Substitutions in an antibody Fv designed against a Segatella copri DUF3874 domain-containing protein

The starting design was an antibody Fv modelled against a DUF3874 domain-containing protein from Segatella copri, or possibly one domain of it. All structures and binding effects were computed, not measured. Residues are numbered sequentially along each chain, not by an antibody convention.

Target sequence: MDKKFEQISPIKQCFLQVFEPASTPEMGEYLMAAAIFDILKQKFGSSLQVSRIQKLGRELQNIEGLKNQRTRFGTEYLVVRK

Starting design: VH: EVQLVQSGAEVKKPGASVKVSCKASGYNILYYLVYWVRQAPGQGLEWIGEIFGLLGLTNFNEKFKSRATLTVDTSTSTAYLELSSLRSEDTAVYYCARGYNMDYWGQGTLVTVSS VL: DIQMTQSPSSLSASVGDRVTITCKASQNIDDYLAWFQQKPGKAPKGLIYSASILQSGVPSRFSGSGSGTDFTLTISSLQPEDFATYYCQQSGGSEDTFGQGTKVEIK

The predicted pose of the binder on its target:
Amino acid sequence: MDKKFEQISPIKQCFLQVFEPASTPEMGEYLMAAAIFDILKQKFGSSLQVSRIQKLGRELQNIEGLKNQRTRFGTEYLVVRK
Amino acid sequence: EVQLVQSGAEVKKPGASVKVSCKASGYNILYYLVYWVRQAPGQGLEWIGEIFGLLGLTNFNEKFKSRATLTVDTSTSTAYLELSSLRSEDTAVYYCARGYNMDYWGQGTLVTVSS
Amino acid sequence: DIQMTQSPSSLSASVGDRVTITCKASQNIDDYLAWFQQKPGKAPKGLIYSASILQSGVPSRFSGSGSGTDFTLTISSLQPEDFATYYCQQSGGSEDTFGQGTKVEIK
Repeated sequence: MDKKFEQISPIKQCFLQVFEPASTPEMGEYLMAAAIFDILKQKFGSSLQVSRIQKLGRELQNIEGLKNQRTRFGTEYLVVRK
Repeated sequence: EVQLVQSGAEVKKPGASVKVSCKASGYNILYYLVYWVRQAPGQGLEWIGEIFGLLGLTNFNEKFKSRATLTVDTSTSTAYLELSSLRSEDTAVYYCARGYNMDYWGQGTLVTVSS
Repeated sequence: DIQMTQSPSSLSASVGDRVTITCKASQNIDDYLAWFQQKPGKAPKGLIYSASILQSGVPSRFSGSGSGTDFTLTISSLQPEDFATYYCQQSGGSEDTFGQGTKVEIK
């Protein structure tokens, strides 16, 4: 087994401390990737280890069960804020 | 909870400008798109444009692009639509709405343009 | 620009009826289609987005289907509070456009 599957990336760890994937709109809300990035930067600062929103977007695409939709201004993710 | 409260009705003469406000409460206005839609009396809905305050990004219906300005004031949690060079056909109820899916709507602002 | 054509423009129905309303897009919009309900003197209310996903708090008698250019809103058993005007809206192009509306009236 590839040991990478045993570790949660720093970005995913930070995200899961603040948010969790919502399975339906009833359970949560869509939030822009840029807004998620701003919230995480405010809470974790440099500990987030991400300086660019595109890297956050790629990491969020790898979270199982995290639904998304495209908008003209970027991707939104269906989340519950803890 | 989440609310959008718009400014009151306006009566304007042709050639004037109007500035409609949309005060958001219960959330951070920067984190969600604000949509602007209007409806002339007895008519359907017409999209004017949208703004994402966090990044300062806007998109407009080409029909309005030369006359419309969208802004967000974070200190007052308020979005604004300014429409200049008003004509009688601009008489409508103007609505703001939140988010890509327009899950919350303001109550509407009637703008009447008459001589 | 993408035009949206709703059918019918109006209809009369009774409580308990199954109602269907259609929207056609002038070009492919994938599933970037939403449905709204509006009562006289009120702001519109979102019902369905992404062609088929119910907005929060919307009763399960409402459903949406379709993709590409042909879309349908269905009310399985019409209730007194469902008499309203319904609009579709596309967000698949560079600009949003609404259908012209369908007025659902009491028979």

Heavy CDR-H1 and CDR-H2 covered the target helix bearing A34, A35 and D38 and the nearby M32 and F73, while CDR-H3 reached target Q69 and T71. Heavy E50 and light CDR-L3 surrounded target R72, and the light CDR-L2 region met target P25, E26 and Y30. Each mutant was compared with the parent sequence, meaning the best design up to that point.

1. Heavy L55Y and light Y49R replaced a CDR-H2 leucine touching target A34 and a framework tyrosine lying against target P25 and Y30. The mutant was predicted to bind less strongly than the parent sequence. Heavy Y55 still met A34, but light R49 lost P25 and heavy L54 lost target A35. Reduced nonpolar contact may explain the decline.

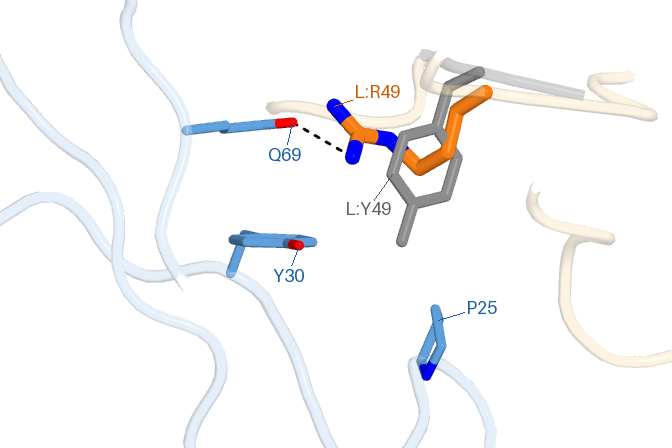
Light Y49R near target P25, Y30 and Q69, with the old side chain gray, the new one orange and target residues blue. Here and below, any dashes link polar atoms that lie close in one sampled model; some don't hold up in repeat predictions, and the text doesn't count them.

2. Heavy L33M, G53A and Y100H were combined. L33 had contacted target M32 and F73, Y100 had contacted target Q69 and T71, and G53 had no stable partner. Predicted association improved, and this mutant became the parent sequence. M33 kept only F73, H100 kept only T71, and A53 made no lasting contact, so the contacts did not explain the gain.

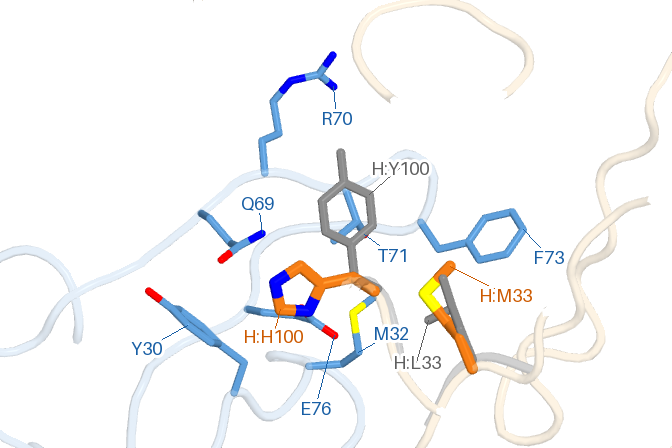
Heavy Y100H and L33M near target M32, Q69, T71 and F73.

3. Heavy M33E and F52Y altered two residues resting on target F73, with F52 also touching target M32 and A34. Together they severely impaired predicted binding. No reliable pose emerged. Placing a carboxylate beside the nonpolar F73 ring may have been costly.

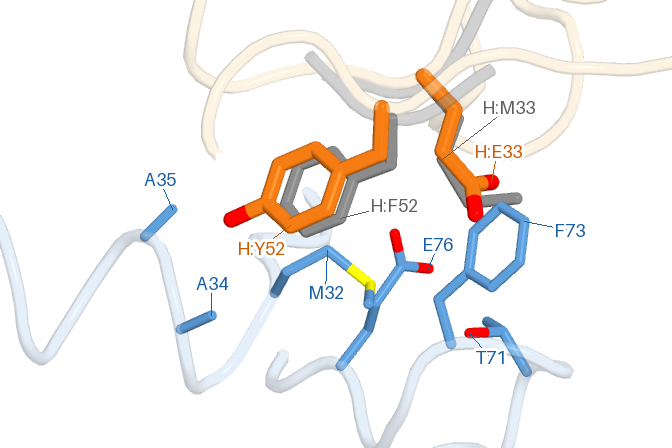
Heavy F52Y and M33E, overlaid on the earlier design's pose, near target M32, A34 and F73.

4. Heavy E50Y and I51L changed a glutamate that paired with target R72 and touched target F73, and an isoleucine that grazed F73. The computed advantage lay heavily with the parent sequence. Y50 kept F73 but lost the salt bridge, L51 had no stable contact, and heavy F52 lost target A34 and F73. New light-chain contacts with target T71 and R72 apparently did not compensate.

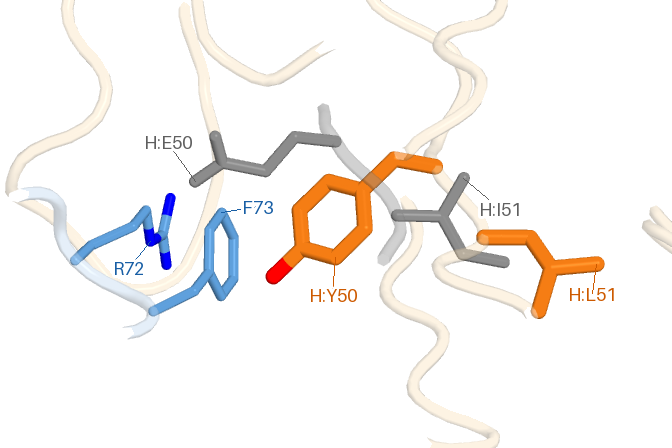
Heavy E50Y and I51L near target R72 and F73.

5. Light Y32P and S94I replaced a CDR-L1 ring against target R70 and a CDR-L3 serine whose backbone bonded to target R72. The mutant was predicted to bind about as strongly as the parent sequence, which was retained. P32 lost R70, suggesting a dispensable contact, while I94 kept the hydrogen bond, which needs no particular side chain.

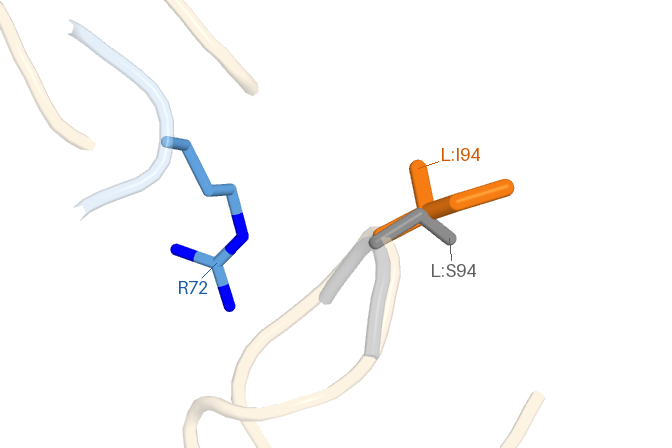
Light S94I beside target R72.

6. Heavy E50A, heavy F52W and light Y49W changed the salt-bridge partner of target R72, the ring over target M32, A34 and F73, and the ring against target P25 and Y30. Modelled association deteriorated sharply. The complex could not be placed with confidence. Loss of the charge pair, crowding by the tryptophans, or both could have been responsible.

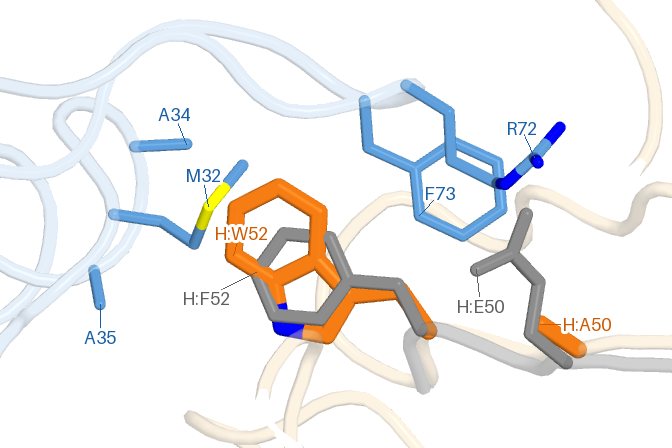
Heavy F52W and E50A near target M32, A34, R72 and F73.

7. Heavy Y32H and F52Y were paired. Y32 had hydrogen-bonded to target E29 and lain against E29 and L31, while F52 covered target M32, A34 and F73. The pair improved predicted binding and was carried into the parent sequence. H32 preserved the tyrosine's contacts, Y52 kept M32 and F73, and heavy M33 gained target T71, although heavy R98 lost its salt bridge to E29. Neither substitution could be credited alone, but the result pointed to M33E as the likelier liability in mutant 3.

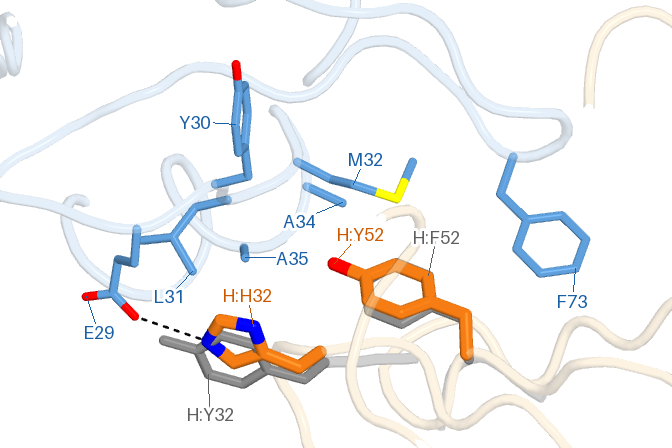
Heavy Y32H and F52Y near target E29, L31, M32 and F73.

8. Light Y49L and G93E replaced a tyrosine that touched target P25 and Y30, by now also hydrogen-bonding to Y30, and a glycine whose backbone bonded to target R72. The computed comparison favored the parent sequence. L49 had no stable contact and E93 only brushed R72. Light G57 and S94 lost backbone bonds, though light G92 gained one. Leucine probably lacked the tyrosine's reach, and glutamate may have disturbed CDR-L3.

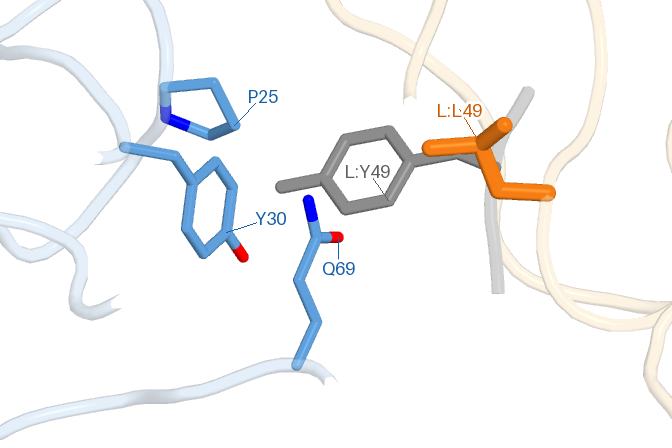
Light Y49L near target P25, Y30 and Q69.

9. Heavy Y52F, heavy L55Y and light E95Q altered residues touching target M32 and F73, target A34, and (through the backbone) target R72, respectively. The mutant was predicted to bind more weakly than the parent sequence. F52 regained A34 and Y55 kept it, but Q95 scarcely reached R72 and heavy Y31 lost a hydrogen bond it had acquired to target Q42. These polar losses may have outweighed the added packing.

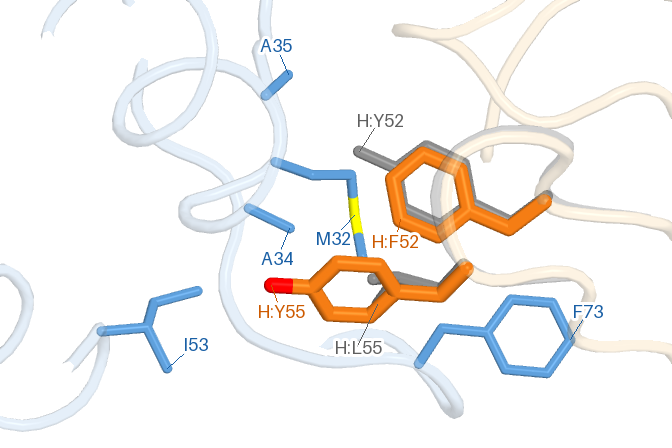
Heavy Y52F and L55Y near target M32, A34, A35 and F73.

10. Light Y49K, S91G and S94D changed the tyrosine on target P25 and Y30 and two serines at target R72, the first marginal and the second bonded through its backbone. Predicted association fell steeply. K49 kept only a hydrogen bond to Y30, while G91 and D94 behaved like the serines. Light G57 and E95 lost bonds to target E26 and R72, suggesting that both light-chain patches had loosened.

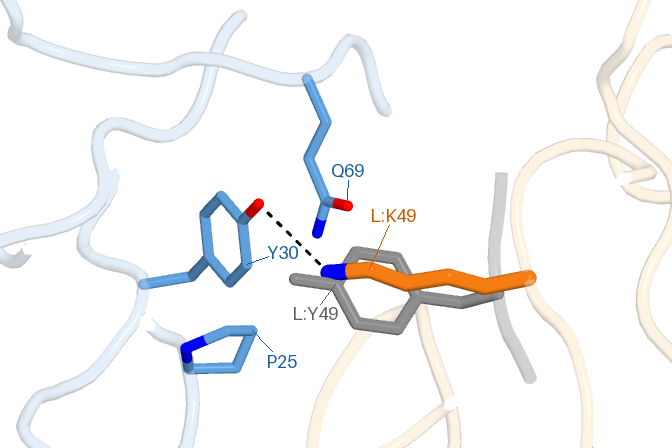
Light Y49K near target P25, Y30 and Q69.

11. Heavy Y52V and light S56Y replaced the ring on target M32 and F73 and a CDR-L2 serine hydrogen-bonded to the target E26 backbone. They greatly impaired modelled binding. V52 kept both partners, but heavy M33, L55 and N59 each lost a contact, perhaps because valine supported the surrounding packing poorly. Light Y56 touched E26 without the hydrogen bond.

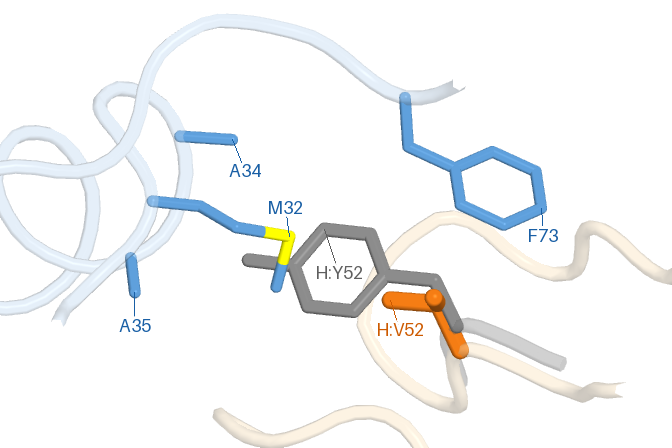
Heavy Y52V near target M32, A34 and F73.

12. Heavy Y31K was combined with light S91G. Y31 had lain against target A35, D38 and I39 and hydrogen-bonded to D38 and Q42, whereas S91 grazed target R72. The parent sequence held a large predicted advantage. No dependable pose was found. Lysine could in principle pair with D38 but probably could not replace the ring's broad contact with the helix.

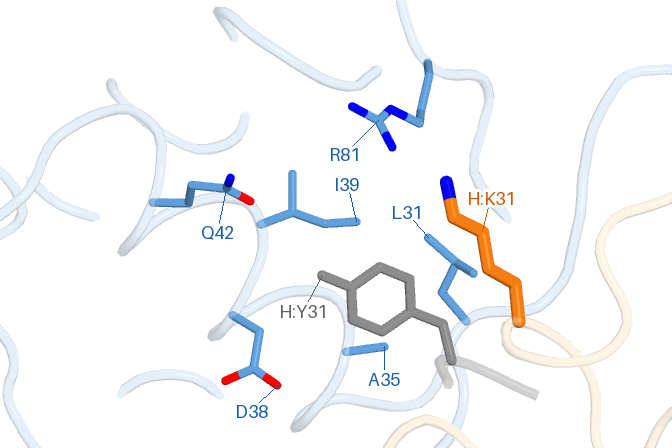
Heavy Y31K near target A35, D38, I39 and Q42.

13. Heavy Y31N and Y52S put small polar residues in place of the tyrosines on the target helix and on target M32 and F73. The mutant was predicted to bind far less strongly than the parent sequence. Its placement was uncertain, consistent with the removal of two large packing surfaces.

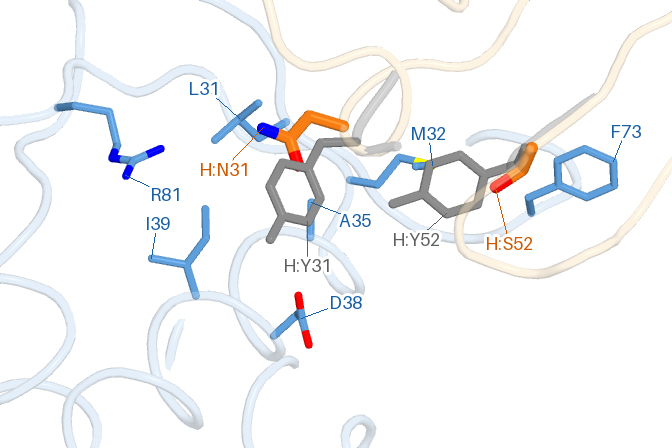
Heavy Y31N and Y52S near target M32, A35, D38, I39 and F73.

14. Heavy H32Y and Y52F restored the original residues facing target E29 and L31 and target M32 and F73, while light Y32F altered the ring on target R70. Computed association deteriorated greatly. All three kept their partners, and F52 regained target A34. The heavy R98 salt bridge returned, but heavy Y31 lost target Q42 and heavy M33 lost target T71, which suggested that the latter contacts mattered more.

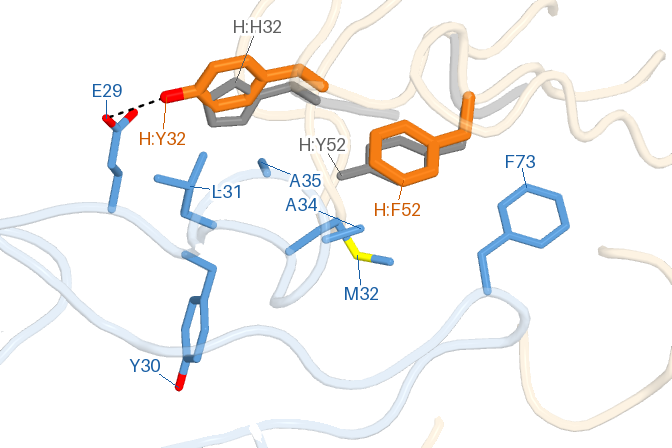
Heavy H32Y and Y52F near target E29, L31, M32, A34 and F73.

15. Heavy Y35D, heavy H100F and light Y32F changed a residue without stable target contact and the rings on target T71 and R70, respectively. The combination impaired predicted binding. Their contacts were unchanged, and light D30 gained a salt bridge to R70, leaving the decline unexplained by the contacts.

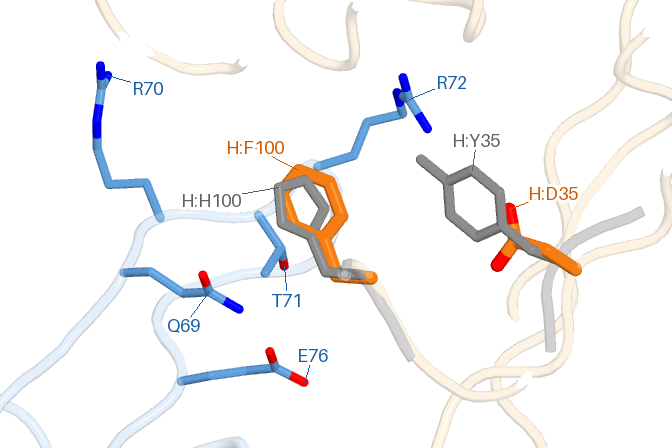
Heavy H100F and Y35D near target Q69, R70, T71 and R72.

16. Heavy Y52F, heavy H100Y and light I29V altered the ring on target M32 and F73, the histidine on target T71, and a CDR-L1 residue with no steady partner. The prediction strongly favored the parent sequence. Both rings kept their partners and V29 gained none, but heavy M33 lost T71. So large a decline from so little change hinted that Y52, H100 or both offered more than packing.

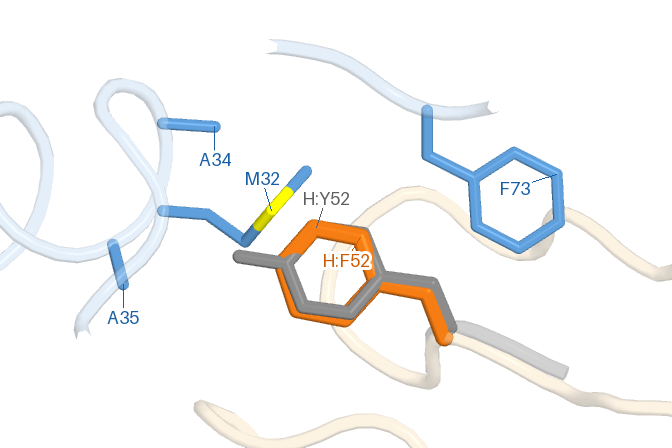
Heavy Y52F near target M32, A34 and F73.

17. Heavy Y52R, light Y49N and light S94R replaced the tyrosines on target M32 and F73 and on target P25 and Y30, and the serine bonded to target R72. The mutant was expected to bind much more weakly than the parent sequence. Heavy R52 kept its partners, but N49 lost both, and light positions 93 to 95 lost their bonds to R72, possibly repelled through the added arginine. Heavy Y31 also lost target Q42.

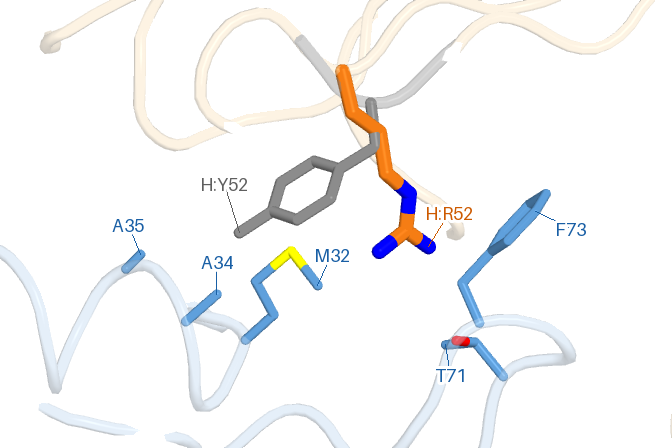
Heavy Y52R near target M32, T71 and F73.

18. Heavy M33P, heavy G56L and light E95Q changed the methionine on target T71 and F73, a CDR-H2 glycine without stable contact, and a backbone partner of target R72. Predicted association deteriorated. Q95 kept its bond and L56 found no partner, but P33 lost T71 and heavy N59 lost F73. Proline's short reach or strain in the loops may have contributed.

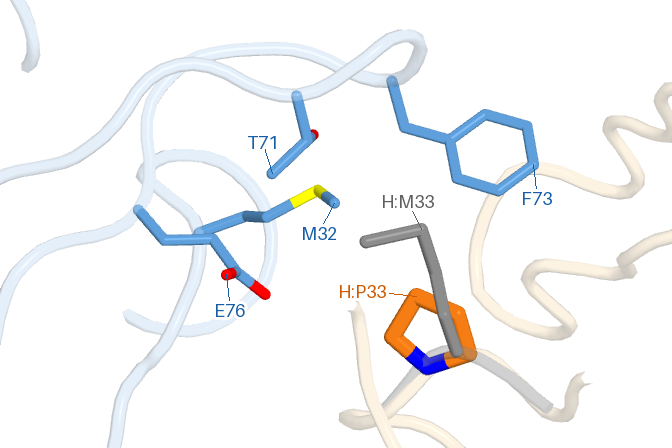
Heavy M33P near target M32, T71 and F73.

The best design was mutant 7, carrying heavy Y32H, L33M, F52Y, G53A and Y100H with an unchanged light chain. It was predicted to bind far better than the starting design, with moderate confidence in the modelled interface.

Final design: VH: EVQLVQSGAEVKKPGASVKVSCKASGYNILYHMVYWVRQAPGQGLEWIGEIYALLGLTNFNEKFKSRATLTVDTSTSTAYLELSSLRSEDTAVYYCARGHNMDYWGQGTLVTVSS VL: DIQMTQSPSSLSASVGDRVTITCKASQNIDDYLAWFQQKPGKAPKGLIYSASILQSGVPSRFSGSGSGTDFTLTISSLQPEDFATYYCQQSGGSEDTFGQGTKVEIK

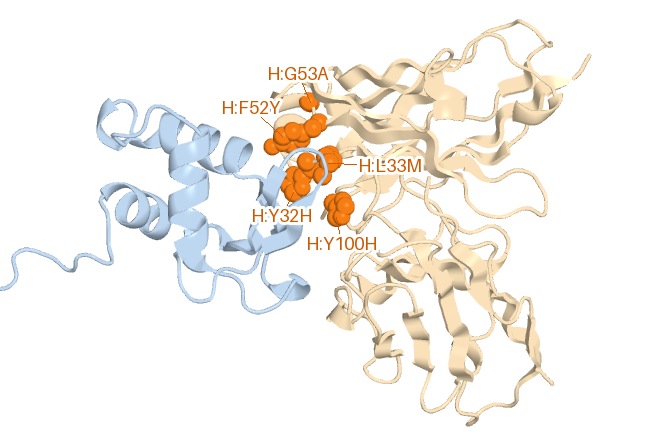
The whole final complex, with the target pale blue, the binder pale orange and side chains differing from the start as orange spheres.

Because substitutions were always combined, preferences at single positions remained inferences. The predictions favored tyrosine at heavy 31 to pack and hydrogen-bond along the target helix, and histidine at heavy 32 against target E29 and L31. Around target M32, T71 and F73, they favored methionine at heavy 33, tyrosine at heavy 52 and histidine at heavy 100, with leucine retained at heavy 55 beside target A34. Target R72 was best served by the acidic heavy E50 and light D96 and the backbone of light 93 to 95, while tyrosine at light 49 and serine at light 56 suited target P25, E26 and Y30. The predictions disfavored combinations that removed heavy E50, replaced the tyrosines at heavy 31, heavy 52 or light 49, put a charge against target F73, or added positive charge beside target R72.